# Shaping a minibinder against a Sphingobacteriaceae helix-turn-helix protein

A lone arginine stands out among the acidic, polar and hydrophobic residues of the binding site on our target, a helix-turn-helix protein from Sphingobacteriaceae. All structures and binding outcomes here are computed, and none is measured.

The target, possibly one domain of a longer protein: MAKKEKKEPIYRIGAILAEQGVKKEVFAGLVGVNSGTVSEWINHKGYPEASRLPKIAEVLNVNRQLLLIETKPKEGKSPAQIKTEEKETR

The starting binder, 86 residues long: SKARRKIKKLLGGKKAKNAEVIVEMFAENPERYRNSGIPLVKEFRKYFKKAVKKKRMKKVVKALKEYLREKGYSEKNVNFVDFIAN

The predicted pose of the binder on its target:
Amino acid sequence: MAKKEKKEPIYRIGAILAEQGVKKEVFAGLVGVNSGTVSEWINHKGYPEASRLPKIAEVLNVNRQLLLIETKPKEGKSPAQIKTEEKETR
Amino acid sequence: SKARRKIKKLLGGKKAKNAEVIVEMFAENPERYRNSGIPLVKEFRKYFKKAVKKKRMKKVVKALKEYLREKGYSEKNVNFVDFIAN
Repeated sequence: MAKKEKKEPIYRIGAILAEQGVKKEVFAGLVGVNSGTVSEWINHKGYPEASRLPKIAEVLNVNRQLLLIETKPKEGKSPAQIKTEEKETR
Repeated sequence: SKARRKIKKLLGGKKAKNAEVIVEMFAENPERYRNSGIPLVKEFRKYFKKAVKKKRMKKVVKALKEYLREKGYSEKNVNFVDFIAN
């Protein structure tokens, strides 16, 4: 039995399915993949091809941007920005 | 379209389709993707490994920009594709 390594989480498909109460098997059928493939997406062991994202978004009735886990930049200025600004104000 | 045929020729049909969706998402909301350390940006770079190896990234970026212009995105948002080349 082959095992796949966990990958960095990119997509929140599993969270959306849970929020909507949609079963993996139903979603898999609507997208045109087997439920094992959806399990890999949910568990971050595989990613959908980007070309599938429009269909996935349509099936879940969300904007395709909402398929992504939100990542925010760190707040505040970097030390390099601060030093650069200090030189400019002199 | 002419831009899509160029992308397909440069990347292959499957990778071309993936690249088109990726750059549309970038151009729709460039602010979300300006950090090159974002995992999605890192993952999408895999579609360009062959083009980087063959030093064709300038042609790929140009074709992707033409594609986005055909779709009606502003020049400001189209230029966001440049981060892929760096």

Each trial mutates the parent sequence, meaning the best binder so far.

## Trial 1: V21->I/E43->A

V21, in binder helix 2, rests against target A50 and P54, while E43, in helix 4, lies against target I10 and Y47. What happens when the first grows and the second shrinks?

Predicted binding is greatly reduced, and the parent sequence stays. The binder cannot be placed reliably, so crowding at 21 and lost packing at 43 both remain possibilities.

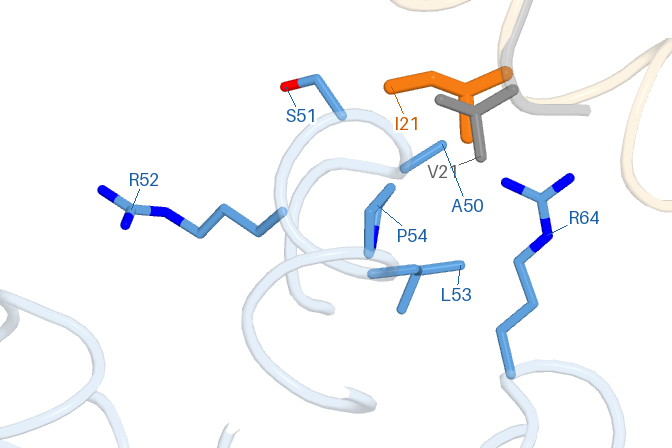
V21->I overlaid on the parent pose, with the old side chain gray, the new one orange, and target residues including A50 and P54 blue. Throughout, dashed lines are the polar contacts of just the one model drawn; some don't hold up in repeat predictions, and the text doesn't count them.

## Trial 2: K17->M/R34->K

K17 in binder helix 2 only grazes target S51, and R34 in helix 3 has no lasting contact with the target. How does the complex respond to methionine and lysine here?

The pair ranks far lower and yields no dependable structure. The parent's sparse contacts do not explain why, and neither mutation can be singled out.

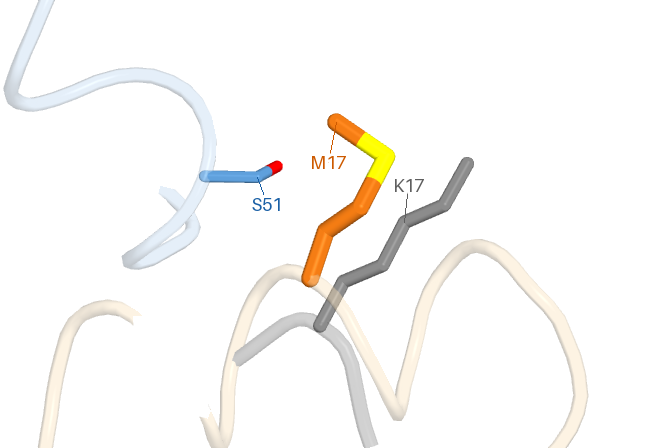
K17->M beside target S51.

## Trial 3: N18->Q

Binder N18, in helix 2, hydrogen-bonds to target E49 and S51 and to the backbone of A50 and S51. What does lengthening this amide by one carbon do?

The calculation strongly disfavors it. Q18 touches A50 and S51, but the hydrogen bonds vanish, and a new salt bridge from binder K14 to target E49 does not compensate. Asparagine's shorter reach probably sets the amide just where its partners lie.

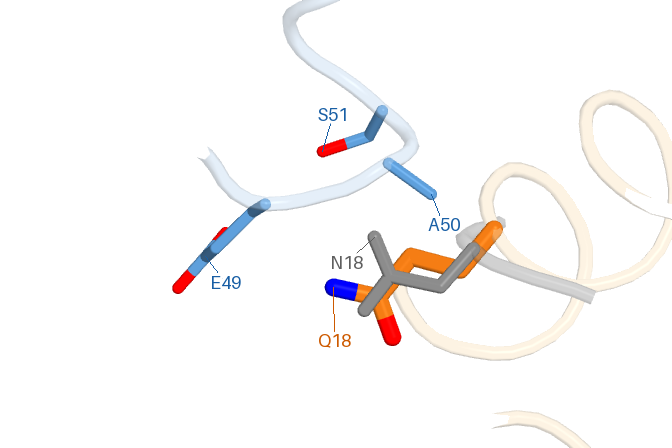
N18->Q with target E49, A50 and S51.

## Trial 4: Y33->R

In binder helix 3, Y33 hydrogen-bonds to target Q65 and leans on L68. Can arginine take its place?

This variant ranks lower. R33 has no stable target contact, and binder R32 loses its hydrogen bonds to the target backbone, although the binder's own Y47 gains one to the backbone of target A50. The ring at 33 may help seat helix 3.

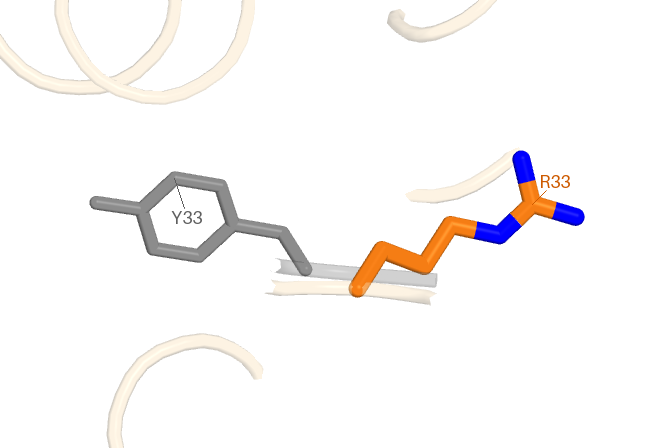
Y33->R with the parent binder overlaid on the new pose and no target residue near enough to draw.

## Trial 5: R34->A/L40->F

Binder L40, in helix 4, sits against target I10 and L68, whereas binder R34 makes no regular contact. What comes of an aromatic ring at 40 and an alanine at 34?

Predicted binding is improved, and both mutations enter the parent sequence. F40 keeps leucine's partners and also reaches target I69. Nearby, binder F44 meets target L68, and binder R32 gains a hydrogen bond to Q65 while losing its bond to the L68 backbone. Fuller coverage of the hydrophobic patch is a plausible cause, though R34->A may contribute.

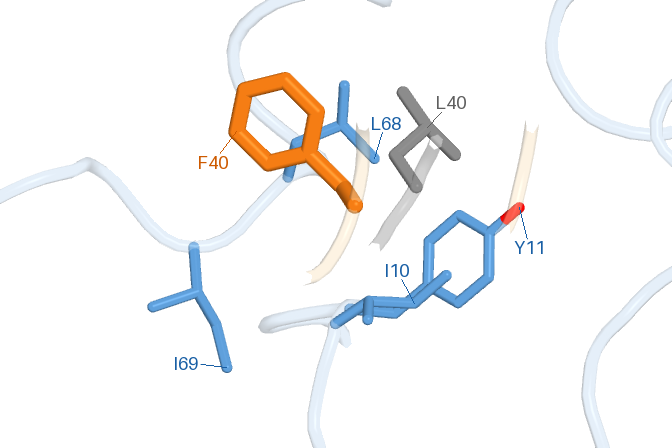
L40->F among target I10, Y11, L68 and I69.

## Trial 6: E43->W

Although charged, binder E43 packs against target I10 and Y47. How does tryptophan fare beside these neighbors?

It is predicted to destabilize the complex severely. W43 touches the same residues and binder P39 picks up target T71, but binder F44 leaves L68. The bulky indole may displace helix 4.

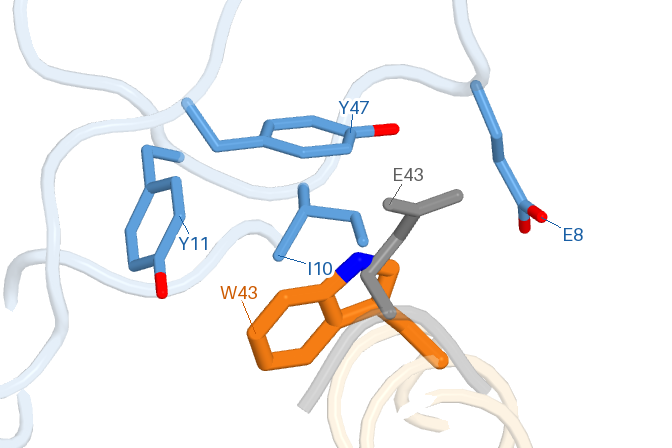
E43->W near target E8, I10, Y11 and Y47.

## Trial 7: E24->D

E24 in binder helix 2 forms a salt bridge with the site's arginine, target R64. Is the same charge on a shorter side chain equivalent?

Predicted binding is reduced. D24 scarcely reaches R64 and the salt bridge is gone, which suggests that the charge needs glutamate's length to be useful.

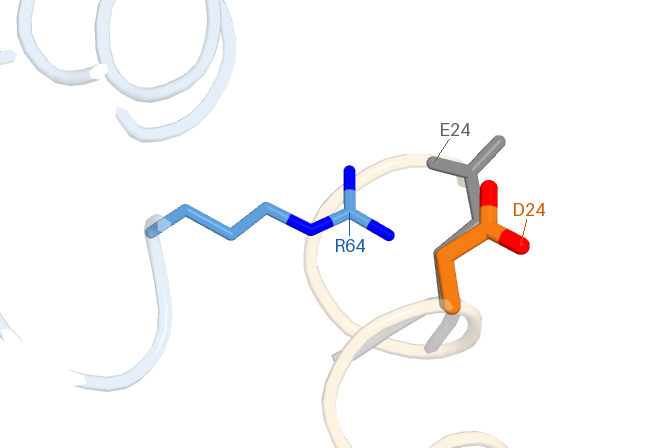
E24->D opposite target R64.

## Trial 8: F40->M

Binder F40 covers target I10, L68 and I69. What if flexible, hydrophobic methionine replaces it?

The design ranks far lower. M40 retains I10 and L68 but misses I69, and binder F44 and R32 lose their packing against target L68 and Q65, respectively. A broad, rigid ring seems to support the surrounding interface better than a slender chain.

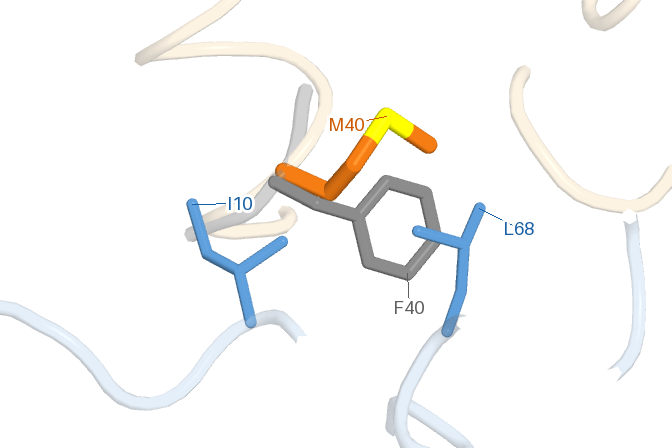
F40->M with target I10 and L68, the parent binder overlaid on the new pose.

## Trial 9: E24->Y/E43->F

Binder E24 pairs with target R64, and binder E43 adjoins target I10 and Y47. What follows when both acids become aromatic?

The combination is heavily disfavored by the calculation, with no trustworthy placement of the binder. Tyrosine cannot form the salt bridge and phenylalanine may crowd position 43, but their effects cannot be separated.

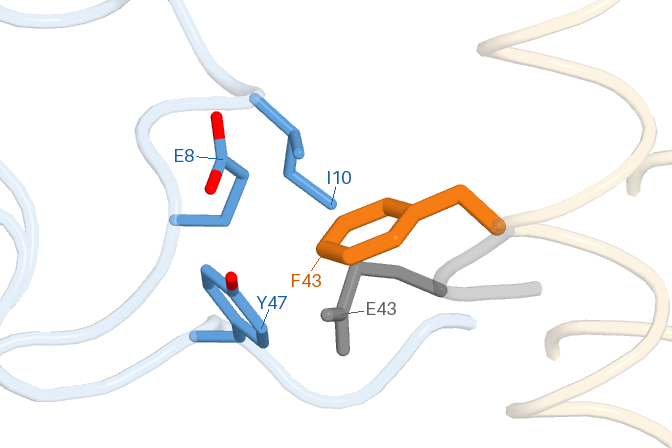
E43->F overlaid on the parent pose, near target E8, I10 and Y47.

## Trial 10: E24->R

Arginine offers a long side chain and a positive charge where binder E24 meets target R64. How does that exchange play out?

Predicted binding is sharply reduced, and no clear binding arrangement emerges. The likely reason is that repulsion between like charges replaces the salt bridge.

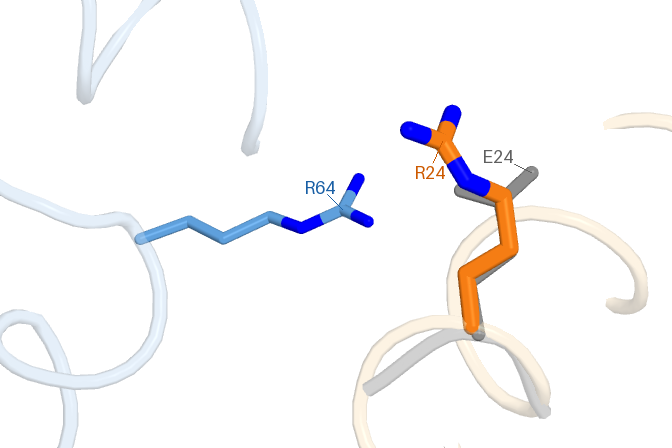
E24->R overlaid on the parent pose beside target R64.

## Trial 11: M25->G

M25 in binder helix 2 nestles among target L53, R64, Q65 and L68, and its backbone hydrogen-bonds to Q65. What happens with only the backbone left?

The mutation is predicted to destabilize the complex greatly, leaving the binder's position uncertain. Glycine probably leaves a cavity at the interface and may also loosen the helix.

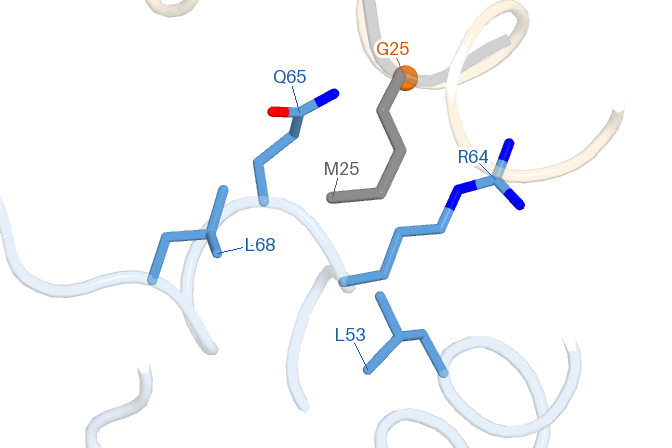
M25->G overlaid on the parent pose among target L53, R64, Q65 and L68.

## Trial 12: K17->L

Binder K17 has only a glancing contact with target S51. Does it matter if leucine sits there instead?

It does, as the variant ranks far lower. L17 still just brushes S51. Farther away, binder R32 regains its hydrogen bond to the target L68 backbone but stops packing against Q65, and binder F44 loses L68. The local contacts offer no explanation, though a hydrophobic side chain may be ill suited to this edge position.

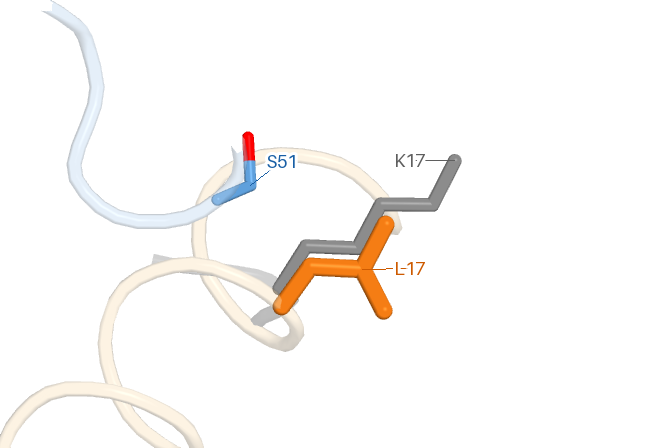
K17->L next to target S51.

## Trial 13: E28->Y/N29->I

E28 in binder helix 2 makes a salt bridge to target R64 and a hydrogen bond to Q65, which N29 in the following loop only skims. What do tyrosine and isoleucine bring?

They bring a large reduction in predicted binding, with no reliable structure to inspect. Losing the acid beside R64 is a reasonable suspect, but the loop mutation could matter as much.

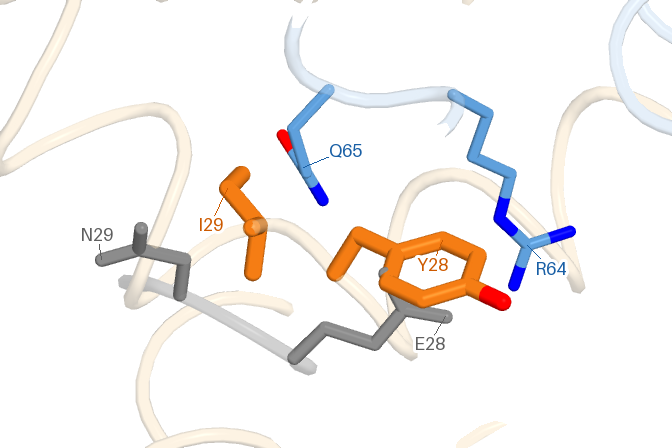
E28->Y/N29->I overlaid on the parent pose, with target R64 and Q65.

## Trial 14: K17->Q/E43->L

Binder K17 lies at the fringe of target S51, and binder E43 rests on target I10 and Y47. How do glutamine and leucine compare?

Predicted binding is essentially unchanged, and the parent sequence is kept. Both new residues make their predecessors' contacts, while binder K14 slips off target E49. Unless opposing effects cancel, position 17 seems to accept a neutral polar residue, and position 43 a medium-sized hydrophobic one.

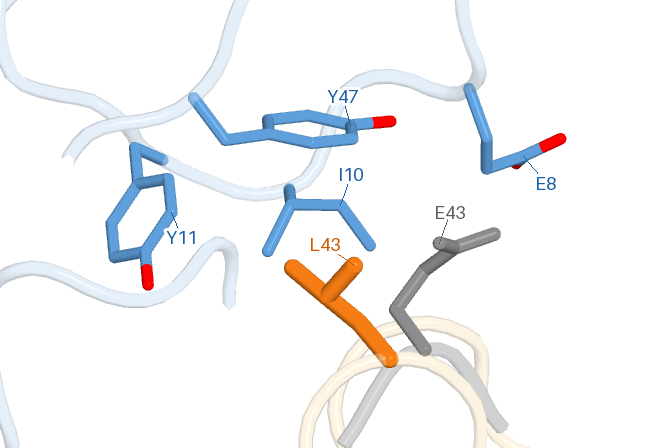
E43->L beside target E8, I10, Y11 and Y47.

## Trial 15: N29->I/Y73->F

Binder loop residues N29 and Y73 make only faint contact with target Q65 and R64, respectively. What results from making both less polar?

The calculation strongly disfavors the pair and settles on no convincing complex. Target contacts do not account for this. Both variants containing N29->I fare badly, hinting that asparagine helps shape its loop, but that mutation is never tested alone.

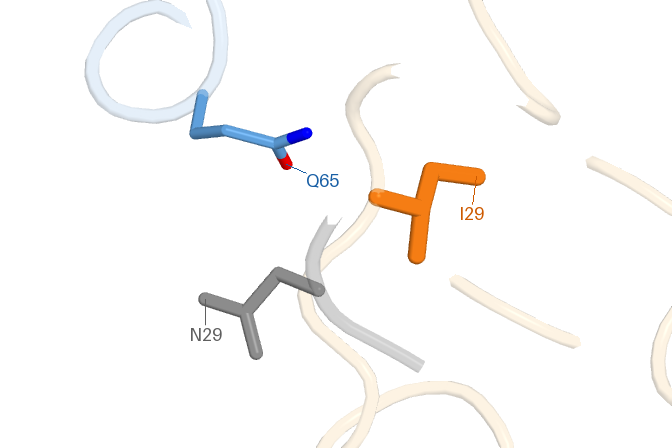
N29->I overlaid on the parent pose near target Q65.

## Trial 16: F40->Y

The ring of binder F40 lies across target I10, L68 and I69. What difference does an added hydroxyl make?

Tyrosine is predicted to stabilize the complex, and it is carried forward. Y40 packs against the same residues, with no hydrogen bond of its own to the target, so its contacts leave the gain unexplained. The hydroxyl may suit the polar border of the patch.

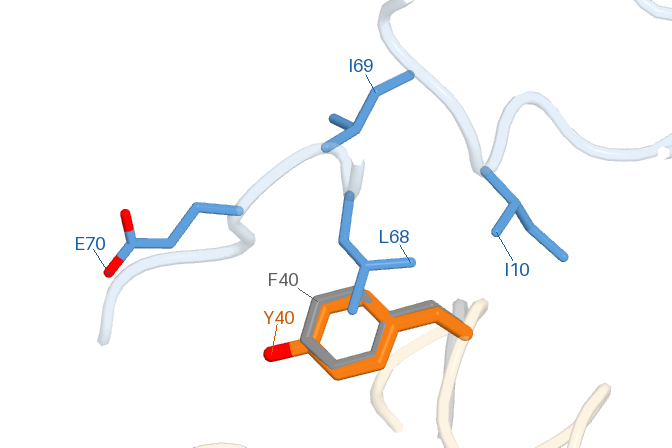
F40->Y with target I10, L68, I69 and E70.

## The final design: R34->A/L40->Y

The best design overall ranks far higher than the starting binder, and its interface is predicted with confidence.

Its sequence: SKARRKIKKLLGGKKAKNAEVIVEMFAENPERYANSGIPYVKEFRKYFKKAVKKKRMKKVVKALKEYLREKGYSEKNVNFVDFIAN

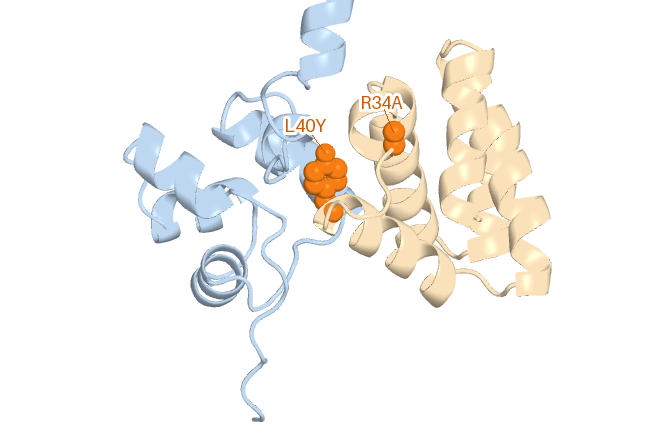
The final complex, with the target pale blue, the binder pale orange, and the side chains changed by R34->A/L40->Y as orange spheres.

## What this target wants from a binder

The predictions favor an aromatic ring at binder position 40, over target I10, L68 and I69, with tyrosine ahead of phenylalanine and methionine far behind. Along binder helix 2, they favor asparagine at 18 for hydrogen bonds around target S51, methionine at 25 for packing, and glutamate at 24 for the charge and reach to meet target R64. Tyrosine is preferred to arginine at 33, beside target Q65 and L68. Binder V21, E28, R32 and F44 also support the modelled interface, although no trial isolates them.

At the edges, the calculation appears to prefer a polar residue at 17 and a medium-sized one at 43. It disfavors lengthening N18, shortening E24 or reversing its charge, removing the M25 side chain, and placing leucine at 17 or tryptophan at 43.